# Nanobody design against a lipoyl-binding domain-containing protein

Target, a lipoyl-binding domain-containing protein from Pseudomonadota: MADLVVSSGFWVTRMLPEGTVEKWLVADGADVASDDPLVDLRIENQLVRLKSPDTGRLTIFAQQNSIVEPGTVVARVSHA

Starting nanobody, numbered sequentially along the chain: QVQLVETGGGLVQAGGSLRLSCATSGFTLSDDAVGWYRQAPGKERELVASISSNGRTNYADSVKGRFTISRDNAKNTISLEMNSLKPDDTAVYYCNILYEFIDGPNNWGQGTQVTVSS

Here is the predicted structure of the unmutated complex.
């Protein structure tokens, strides 16, 4: 299993780091391949697109509009 | 500024080995999923190996069993060990992070050429 984790490096400023899930590009439960674009996060008024770290089935933990911070696990890619 | 610098490419005969290195700066490597991509002339860039922040690796079927990705977070380095090289592995190899800023600059480095002769 590989977790999709929000990186601390997404923030440039020293403000309290919060962001939001802007939009999932694939459905919960979809089969995804490594490097597939999965989700856009809104961080400091910029979009950060996360790509799949593995090939497998996507399970989404953080829904659209959820608040994220460094270390938040937003999804998991599980191999059968 | 995120910077990624690829080294270690060269000319090698089929069956040979090479070890690529990627020096990273401008970000905290330990937080990120990273990978090695390659682009042959006239083809799209493709991911060949990736390693997650917690060390889980993934490989394209065409390189599985022959290539090994690793990371050294203390040295800000990502490596690709390539064994049993084939002419089809000929490409420019790039390292990069598995995320991108949609409105941000392209982080791609110059790459390192790998040429495998028969």
């Amino acid at each position: 299993m590989a977790d999709l984790v929000v990186s601390s490096g997404f923030w440039v400023t020293r403000m309290l780091p919060e962001g939001t899930v802007e939009k999932w590009l694939v459905a919960d439960g979809a089969d995804v391949a490594s490097d597939d674009p999965l989700v856009d996060l809104r961080i400091e008024n910029q979009l950060v697109r996360l790509k799949s770290p593995d090939t497998g089935r996507l399970t989404i933990f953080a829904q659209q509009n959820s608040i994220v911070e460094p270390g938040t696990v937003v999804a998991r890619v599980s191999h059968a | 500024q995120v910077q990624l610098v690829e080294t270690g490419g060269g000319l090698v005969q089929a069956g040979g080995s090479l070890r690529l290195s990627c020096a990273t700066s401008g970000f905290t490597l330990s937080d990120d999923a990273v990978g090695w991509y390659r682009q042959a002339p006239g083809k799209e860039r493709e991911l060949v190996a990736s390693i997650s922040s917690n060390g889980r690796t993934n490989y394209a079927d065409s390189v599985k069993g022959r290539f090994t990705i690793s990371r050294d977070n203390a040295k800000n380095t990502i490596s690709l060990e390539m064994n049993s090289l084939k002419p089809d592995d000929t490409a420019v190899y790039y390292c990069n992070i598995l995320y991108e800023f949609i409105d941000g600059p392209n982080n791609w480095g110059q790459g390192t050429q790998v040429t495998v002769s028969s």

All structures and changes in binding described here come from prediction, not from experiment.

## Round 1: binder Tyr99, CDR3

Glutamine in place of Tyr99 is predicted to strengthen binding. Tyrosine rests against the target's Phe10, Val48 and Leu50. Glutamine gives up Val48, keeps the others, and hydrogen-bonds to the backbone of target Val5 and Ser7, so a slimmer side chain may fit better here. Elsewhere, binder Val2 meets target Gly9, and binder Thr28 replaces Asp31 in bonding to target Ser8. Gln99 is carried forward.

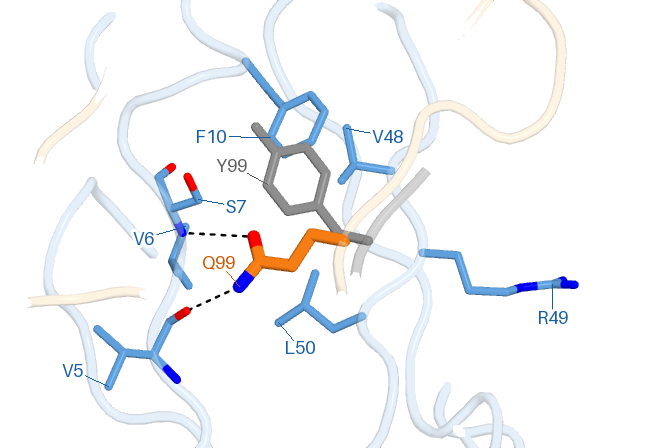
Glutamine (orange) in place of Tyr99 (gray), with target residues including Val5, Ser7, Phe10 and Leu50 in blue. Each close-up shows one of several predicted models, with close polar atoms joined by dashes; some don't hold up in repeat predictions, and the text doesn't count them.

## Round 2: binder Leu98, CDR3

Serine in place of Leu98 scores far below the best design so far. Leucine lies against target Lys51, and their backbones share a hydrogen bond. The variant has no reliable modelled placement on the target. Serine could make the same backbone bond, which suggests that leucine's nonpolar bulk matters too.

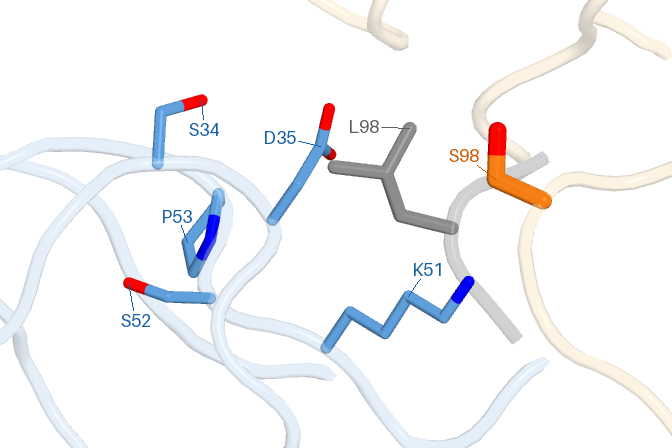
Serine in place of Leu98, near target Asp35, Lys51 and Pro53.

## Round 3: binder Glu100, CDR3

With asparagine in place of Glu100, predicted binding weakens greatly. Glutamate forms a salt bridge with target Lys51 while its backbone pairs with target Arg49. Shorter, neutral asparagine probably suits this positively charged stretch less well, though no dependable complex emerges to confirm it.

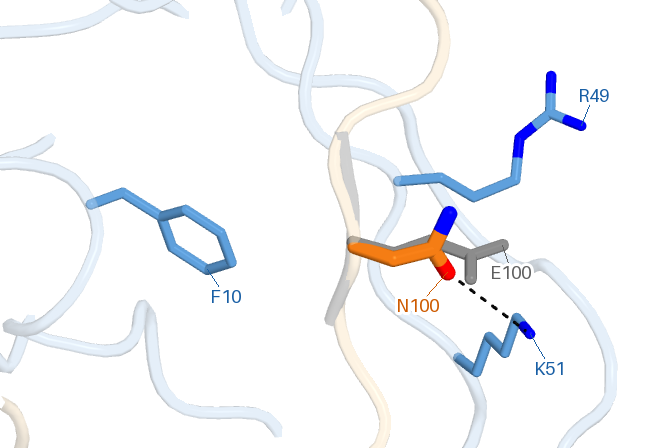
Asparagine in place of Glu100, beside target Arg49 and Lys51.

## Round 4: binder Ile97, CDR3

Asparagine in place of Ile97 also scores far below the best design so far. Isoleucine makes a hydrophobic contact with target Phe10. A polar amide is likely a poor partner for that ring, and the variant's position on the target is uncertain.

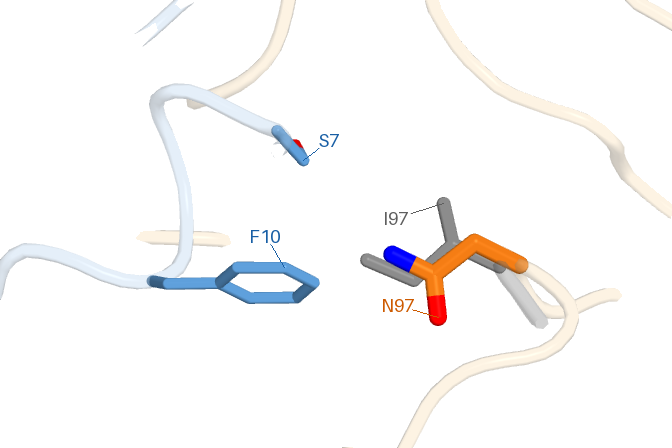
Asparagine in place of Ile97, with target Ser7 and Phe10.

## Round 5: binder Ser53, CDR2

Methionine in place of Ser53 is predicted to weaken binding sharply. Serine only grazes target Asp3 and Val5, so the old contacts do little to explain why no convincing complex forms in the model. The longer side chain may lack room.

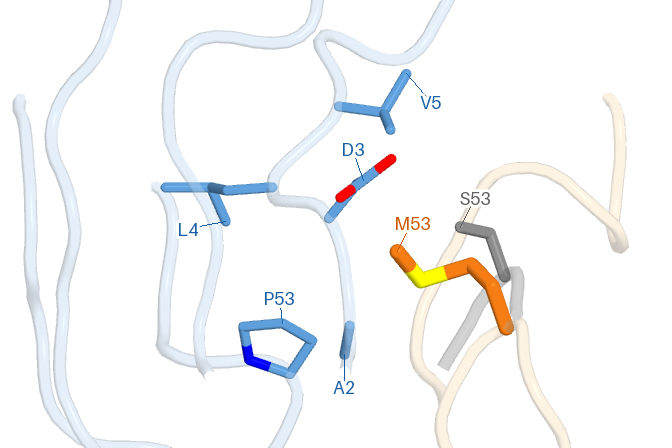
Methionine in place of Ser53, near target Asp3 and Val5.

## Round 6: binder Asn58, CDR2

Tyrosine in place of Asn58 scores far below the best design so far. Asparagine sits against target Ser34 and hydrogen-bonds to target Asp54 and Thr55. A large ring probably cannot reproduce these short-range polar contacts, and the variant cannot be placed reliably.

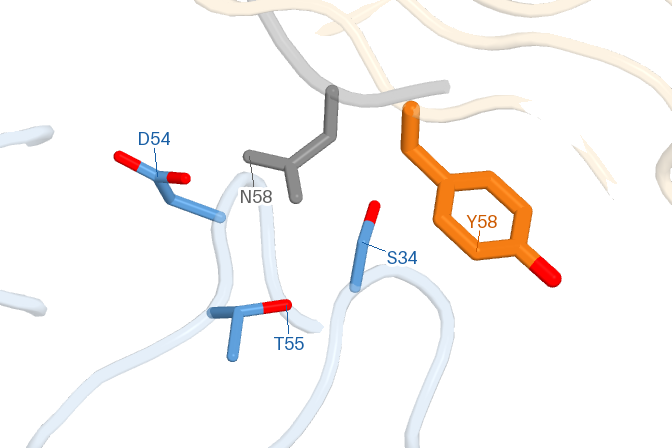
Tyrosine in place of Asn58, with target Ser34, Asp54 and Thr55.

## Round 7: binder Leu98, CDR3

Putting phenylalanine in place of Leu98 brings a large predicted weakening of binding. Leucine's contact and backbone bond with target Lys51 give way to an uncertain complex. With both serine and phenylalanine faring badly, the position seems to need the right size and shape as well as nonpolar character.

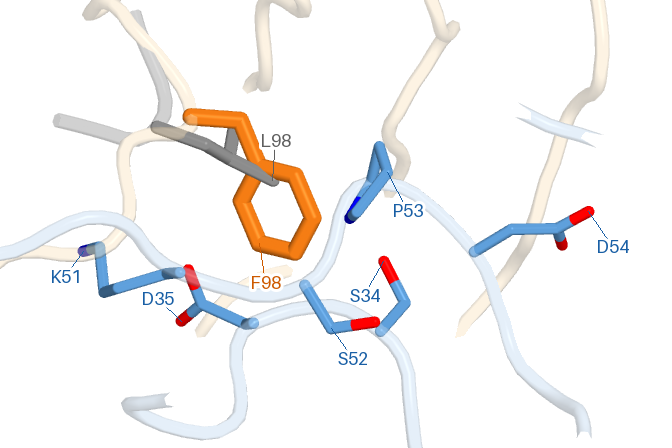
Phenylalanine in place of Leu98, laid onto the earlier design's pose near target Lys51 and Pro53.

## Round 8: binder Gln99, CDR3

Glycine in place of Gln99 scores far below the best design so far. It removes the side chain that touches target Phe10 and Leu50 and bonds to the backbone of target Val5 and Ser7. No clear binding arrangement remains, perhaps because glycine leaves a gap and loosens CDR3.

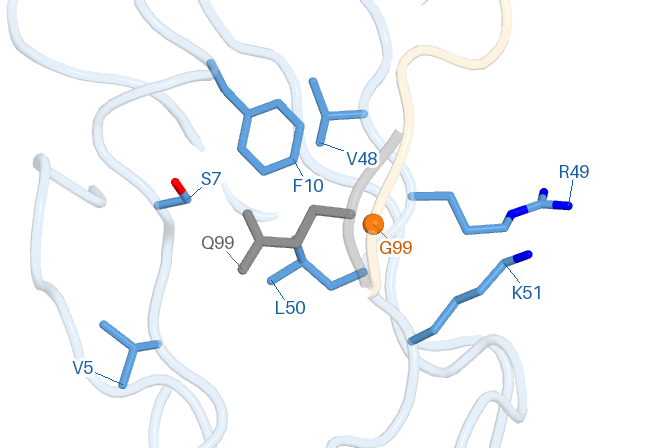
Glycine in place of Gln99, with target Val5, Ser7, Phe10 and Leu50.

## Round 9: binder Arg56, CDR2

Leucine in place of Arg56 is predicted to weaken binding severely. Arginine lies along the target's Met1, Ala2 and His79, forming a salt bridge with Asp54 and a hydrogen bond with His79. Leucine can make neither bond, which may be why the variant finds no dependable placement.

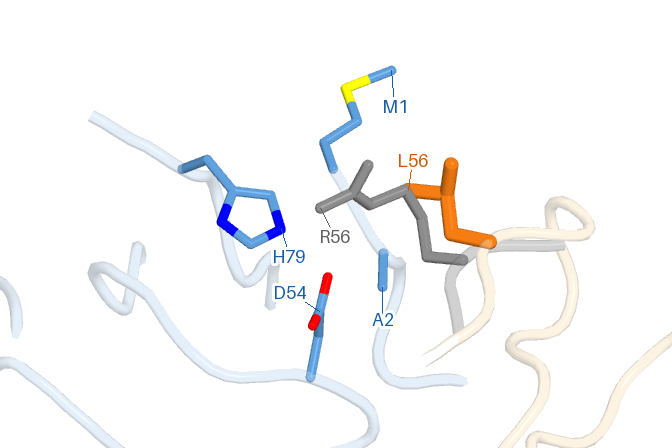
Leucine in place of Arg56, among target Met1, Ala2, Asp54 and His79.

## Round 10: binder Ala33, CDR1

With phenylalanine in place of Ala33, the design scores far below the best so far. Alanine's methyl group already reaches target Pro53, so a ring would probably crowd it. The modelled complex is too uncertain to show new contacts.

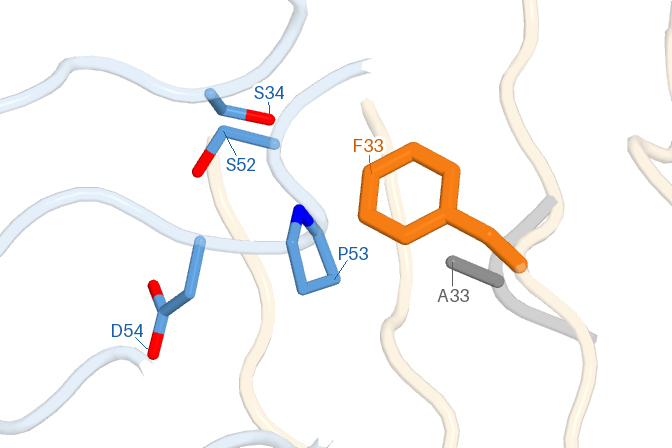
Phenylalanine in place of Ala33, laid onto the earlier design's pose near target Pro53.

## Round 11: binder Ile102, CDR3

Aspartate in place of Ile102 is predicted to weaken binding greatly. Isoleucine rests on the target's Asp40, Leu47 and Arg49 and pairs its backbone with that leucine. The variant has no trustworthy placement. Aspartate might attract Arg49, but it offers little nonpolar surface and could repel Asp40.

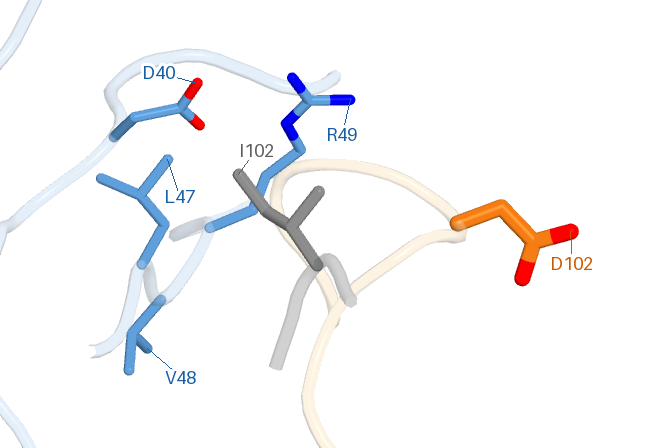
Aspartate in place of Ile102, laid onto the earlier design's pose beside target Asp40, Leu47 and Arg49.

## Round 12: binder Ile102, CDR3

Methionine in place of Ile102 likewise scores far below the best design so far. It stays hydrophobic, yet yields no reliable complex. Isoleucine's branched shape may matter, both for fitting against target Leu47 and Arg49 and for holding the backbone extended for pairing.

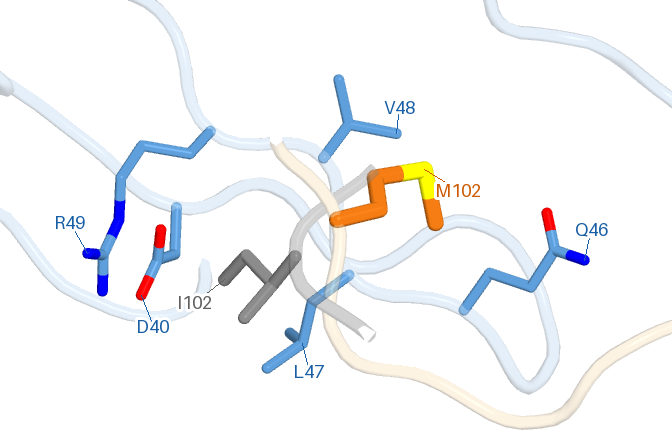
Methionine in place of Ile102, with target Asp40, Leu47 and Arg49.

## Round 13: binder Phe27, CDR1

Tyrosine in place of Phe27 weakens predicted binding by a wide margin. Phenylalanine only brushes target Ser7, Ser8 and Gly9, and these contacts do not explain why an added hydroxyl leaves the complex uncertain.

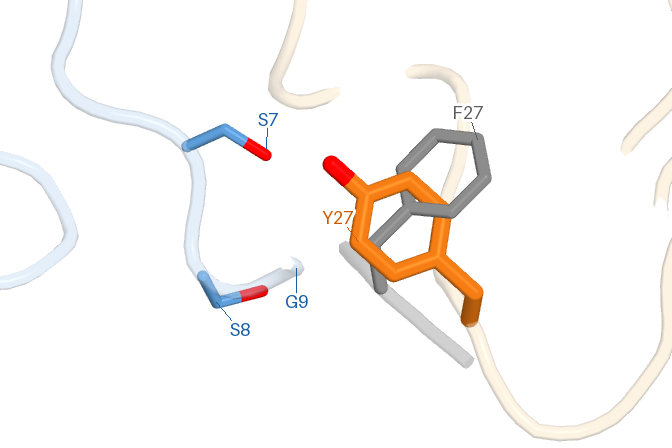
Tyrosine in place of Phe27, laid onto the earlier design's pose near target Ser7, Ser8 and Gly9.

## Round 14: binder Gln99, CDR3

Valine in place of Gln99 scores above the best design so far. It loses glutamine's hydrogen bonds to target Val5 and Ser7 but still contacts target Phe10 and Leu50. A compact nonpolar fit therefore seems more useful than those bonds.

Other contacts shift too. Binder Asp31 meets target Ser7, and binder Ser50 bonds to the backbone of target Pro53. Binder Val2 leaves target Gly9, binder Thr28 loses its backbone bond to target Ser8, and binder Asp32 sits less closely against target Ser7. Val99 is carried forward.

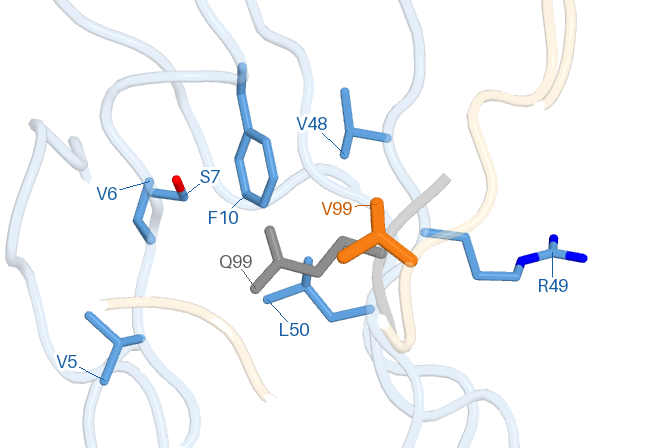
Valine in place of Gln99, with target Val5, Ser7, Phe10 and Leu50.

## Round 15: binder Asp103, CDR3

Serine in place of Asp103 is predicted to weaken binding. Aspartate makes only glancing contact with target Gln46 and Leu47, whereas serine hydrogen-bonds to that leucine's backbone. However, binder Asp31, Ser50 and Ser52 lose contacts with target Ser7, Pro53 and Ala2, respectively. These losses may outweigh the new bond, and Asp103 stays.

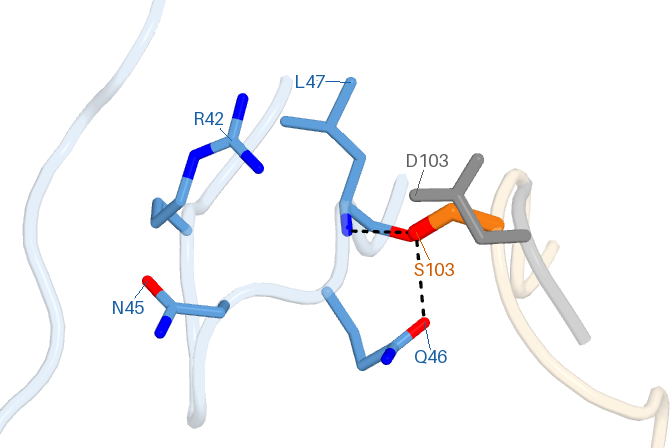
Serine in place of Asp103, near target Gln46 and Leu47.

## Round 16: binder Asn58, CDR2

With aspartate in place of Asn58, predicted binding strengthens. In the best design so far, asparagine touches target Ser34 and hydrogen-bonds to target Asp54. Aspartate instead bonds to target Ser34 and Thr55, including the threonine's backbone. These bonds apparently outweigh the like charge of nearby Asp54 and some lost contact between binder Arg56 and target His79. Unlike tyrosine, aspartate preserves asparagine's size. Asp58 is carried forward.

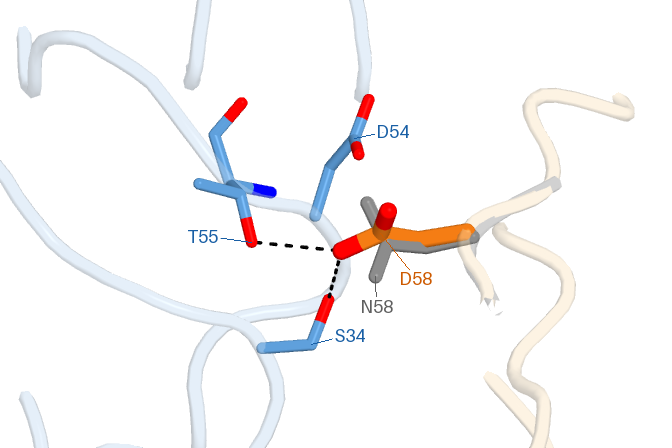
Aspartate in place of Asn58, with target Ser34, Asp54 and Thr55.

## Round 17: binder Asp32, CDR1

Asparagine in place of Asp32 scores far below the best design so far. Aspartate hydrogen-bonds to target Ser7, and the variant lacks a dependable placement. Asparagine can also form hydrogen bonds, so the charged carboxylate may be the better acceptor here.

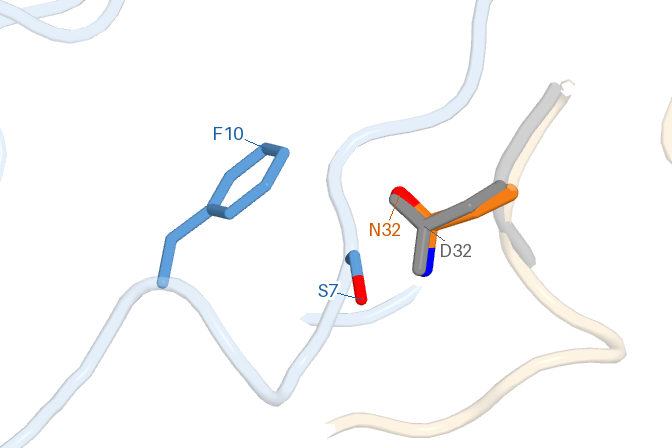
Asparagine in place of Asp32, laid onto the earlier design's pose near target Ser7 and Phe10.

## Round 18: binder Val99, CDR3

Isoleucine in place of Val99 is predicted to weaken binding greatly. Both side chains contact target Phe10 and Leu50, but binder Phe101 now loses target Phe10, and binder Asp31 loses target Val5. The extra carbon may displace its neighbours. Since the longer glutamine is tolerated, branched bulk seems a likelier problem than length.

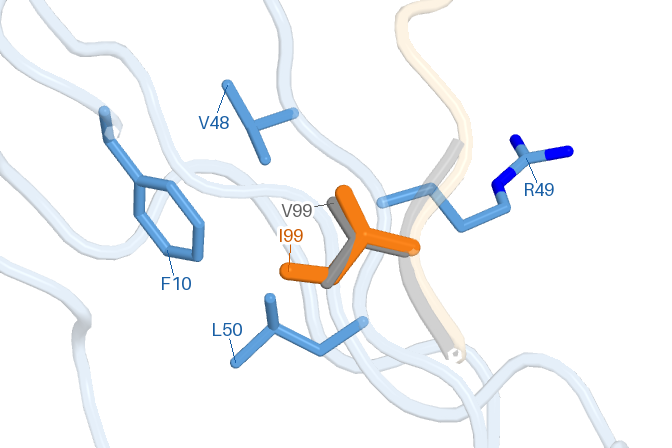
Isoleucine in place of Val99, with target Phe10, Val48 and Leu50.

## Round 19: binder Ile102, CDR3

Phenylalanine in place of Ile102 scores far below the best design so far. Isoleucine's backbone bond with target Leu47 and its contacts with target Leu47 and Arg49 give way to an unreliable complex. Alongside aspartate and methionine, this points to a need for isoleucine's particular shape.

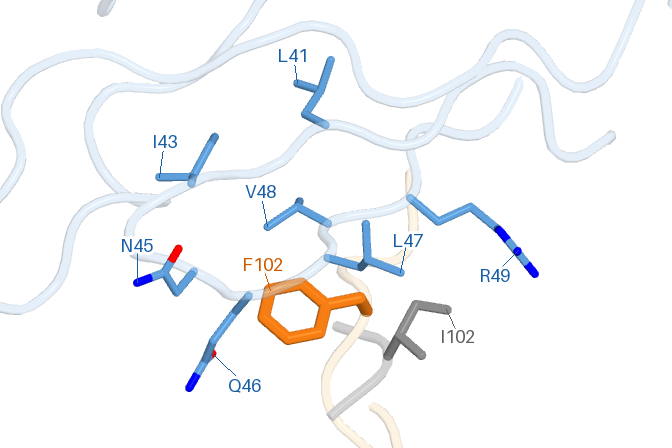
Phenylalanine in place of Ile102, laid onto the earlier design's pose near target Leu47 and Arg49.

## What this target wants from a binder

The best design overall comes from round 16, with valine in place of Tyr99 and aspartate in place of Asn58. It scores far above the starting nanobody, and its interface is predicted with confidence.

Final nanobody: QVQLVETGGGLVQAGGSLRLSCATSGFTLSDDAVGWYRQAPGKERELVASISSNGRTDYADSVKGRFTISRDNAKNTISLEMNSLKPDDTAVYYCNILVEFIDGPNNWGQGTQVTVSS

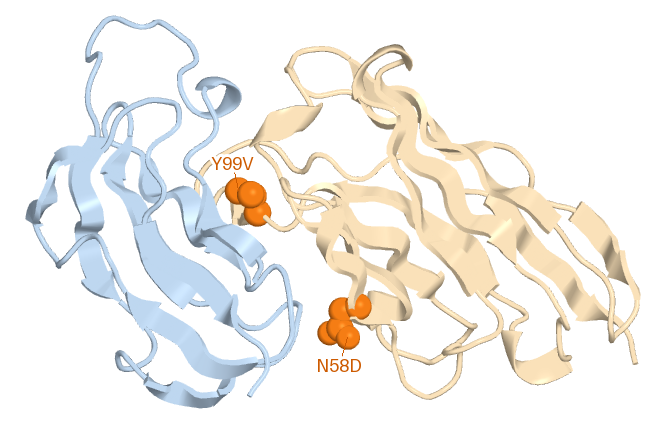
The final complex, with the target pale blue, the binder pale orange and the side chains that differ from the start as orange spheres.

The predictions favor a CDR3 that runs along a target strand, pairing the backbones of binder Leu98, Glu100 and Ile102 with target Lys51, Arg49 and Leu47. They prefer leucine at 98 and isoleucine at 102 to every alternative tried. Glutamate is favored at 100, although its salt bridge to Lys51 is absent from the final model. Around target Phe10, they favor nonpolar Ile97 and compact Val99, with the untested Phe101 alongside.

Beyond CDR3, the predictions favor short, acidic Asp58 facing target Ser34 and Thr55, long, basic Arg56 facing target Asp54 and His79, and Asp32 bonding to target Ser7. Framework Tyr37, also untested, hydrogen-bonds to target Asp35 and Lys51.

They argue against large side chains at binder positions 33, 53 and 58, against removing the charge at 32, 56, 100 or 103, and against glycine at 99. Even small additions, such as tyrosine at 27 or isoleucine at 99, carry a large predicted cost.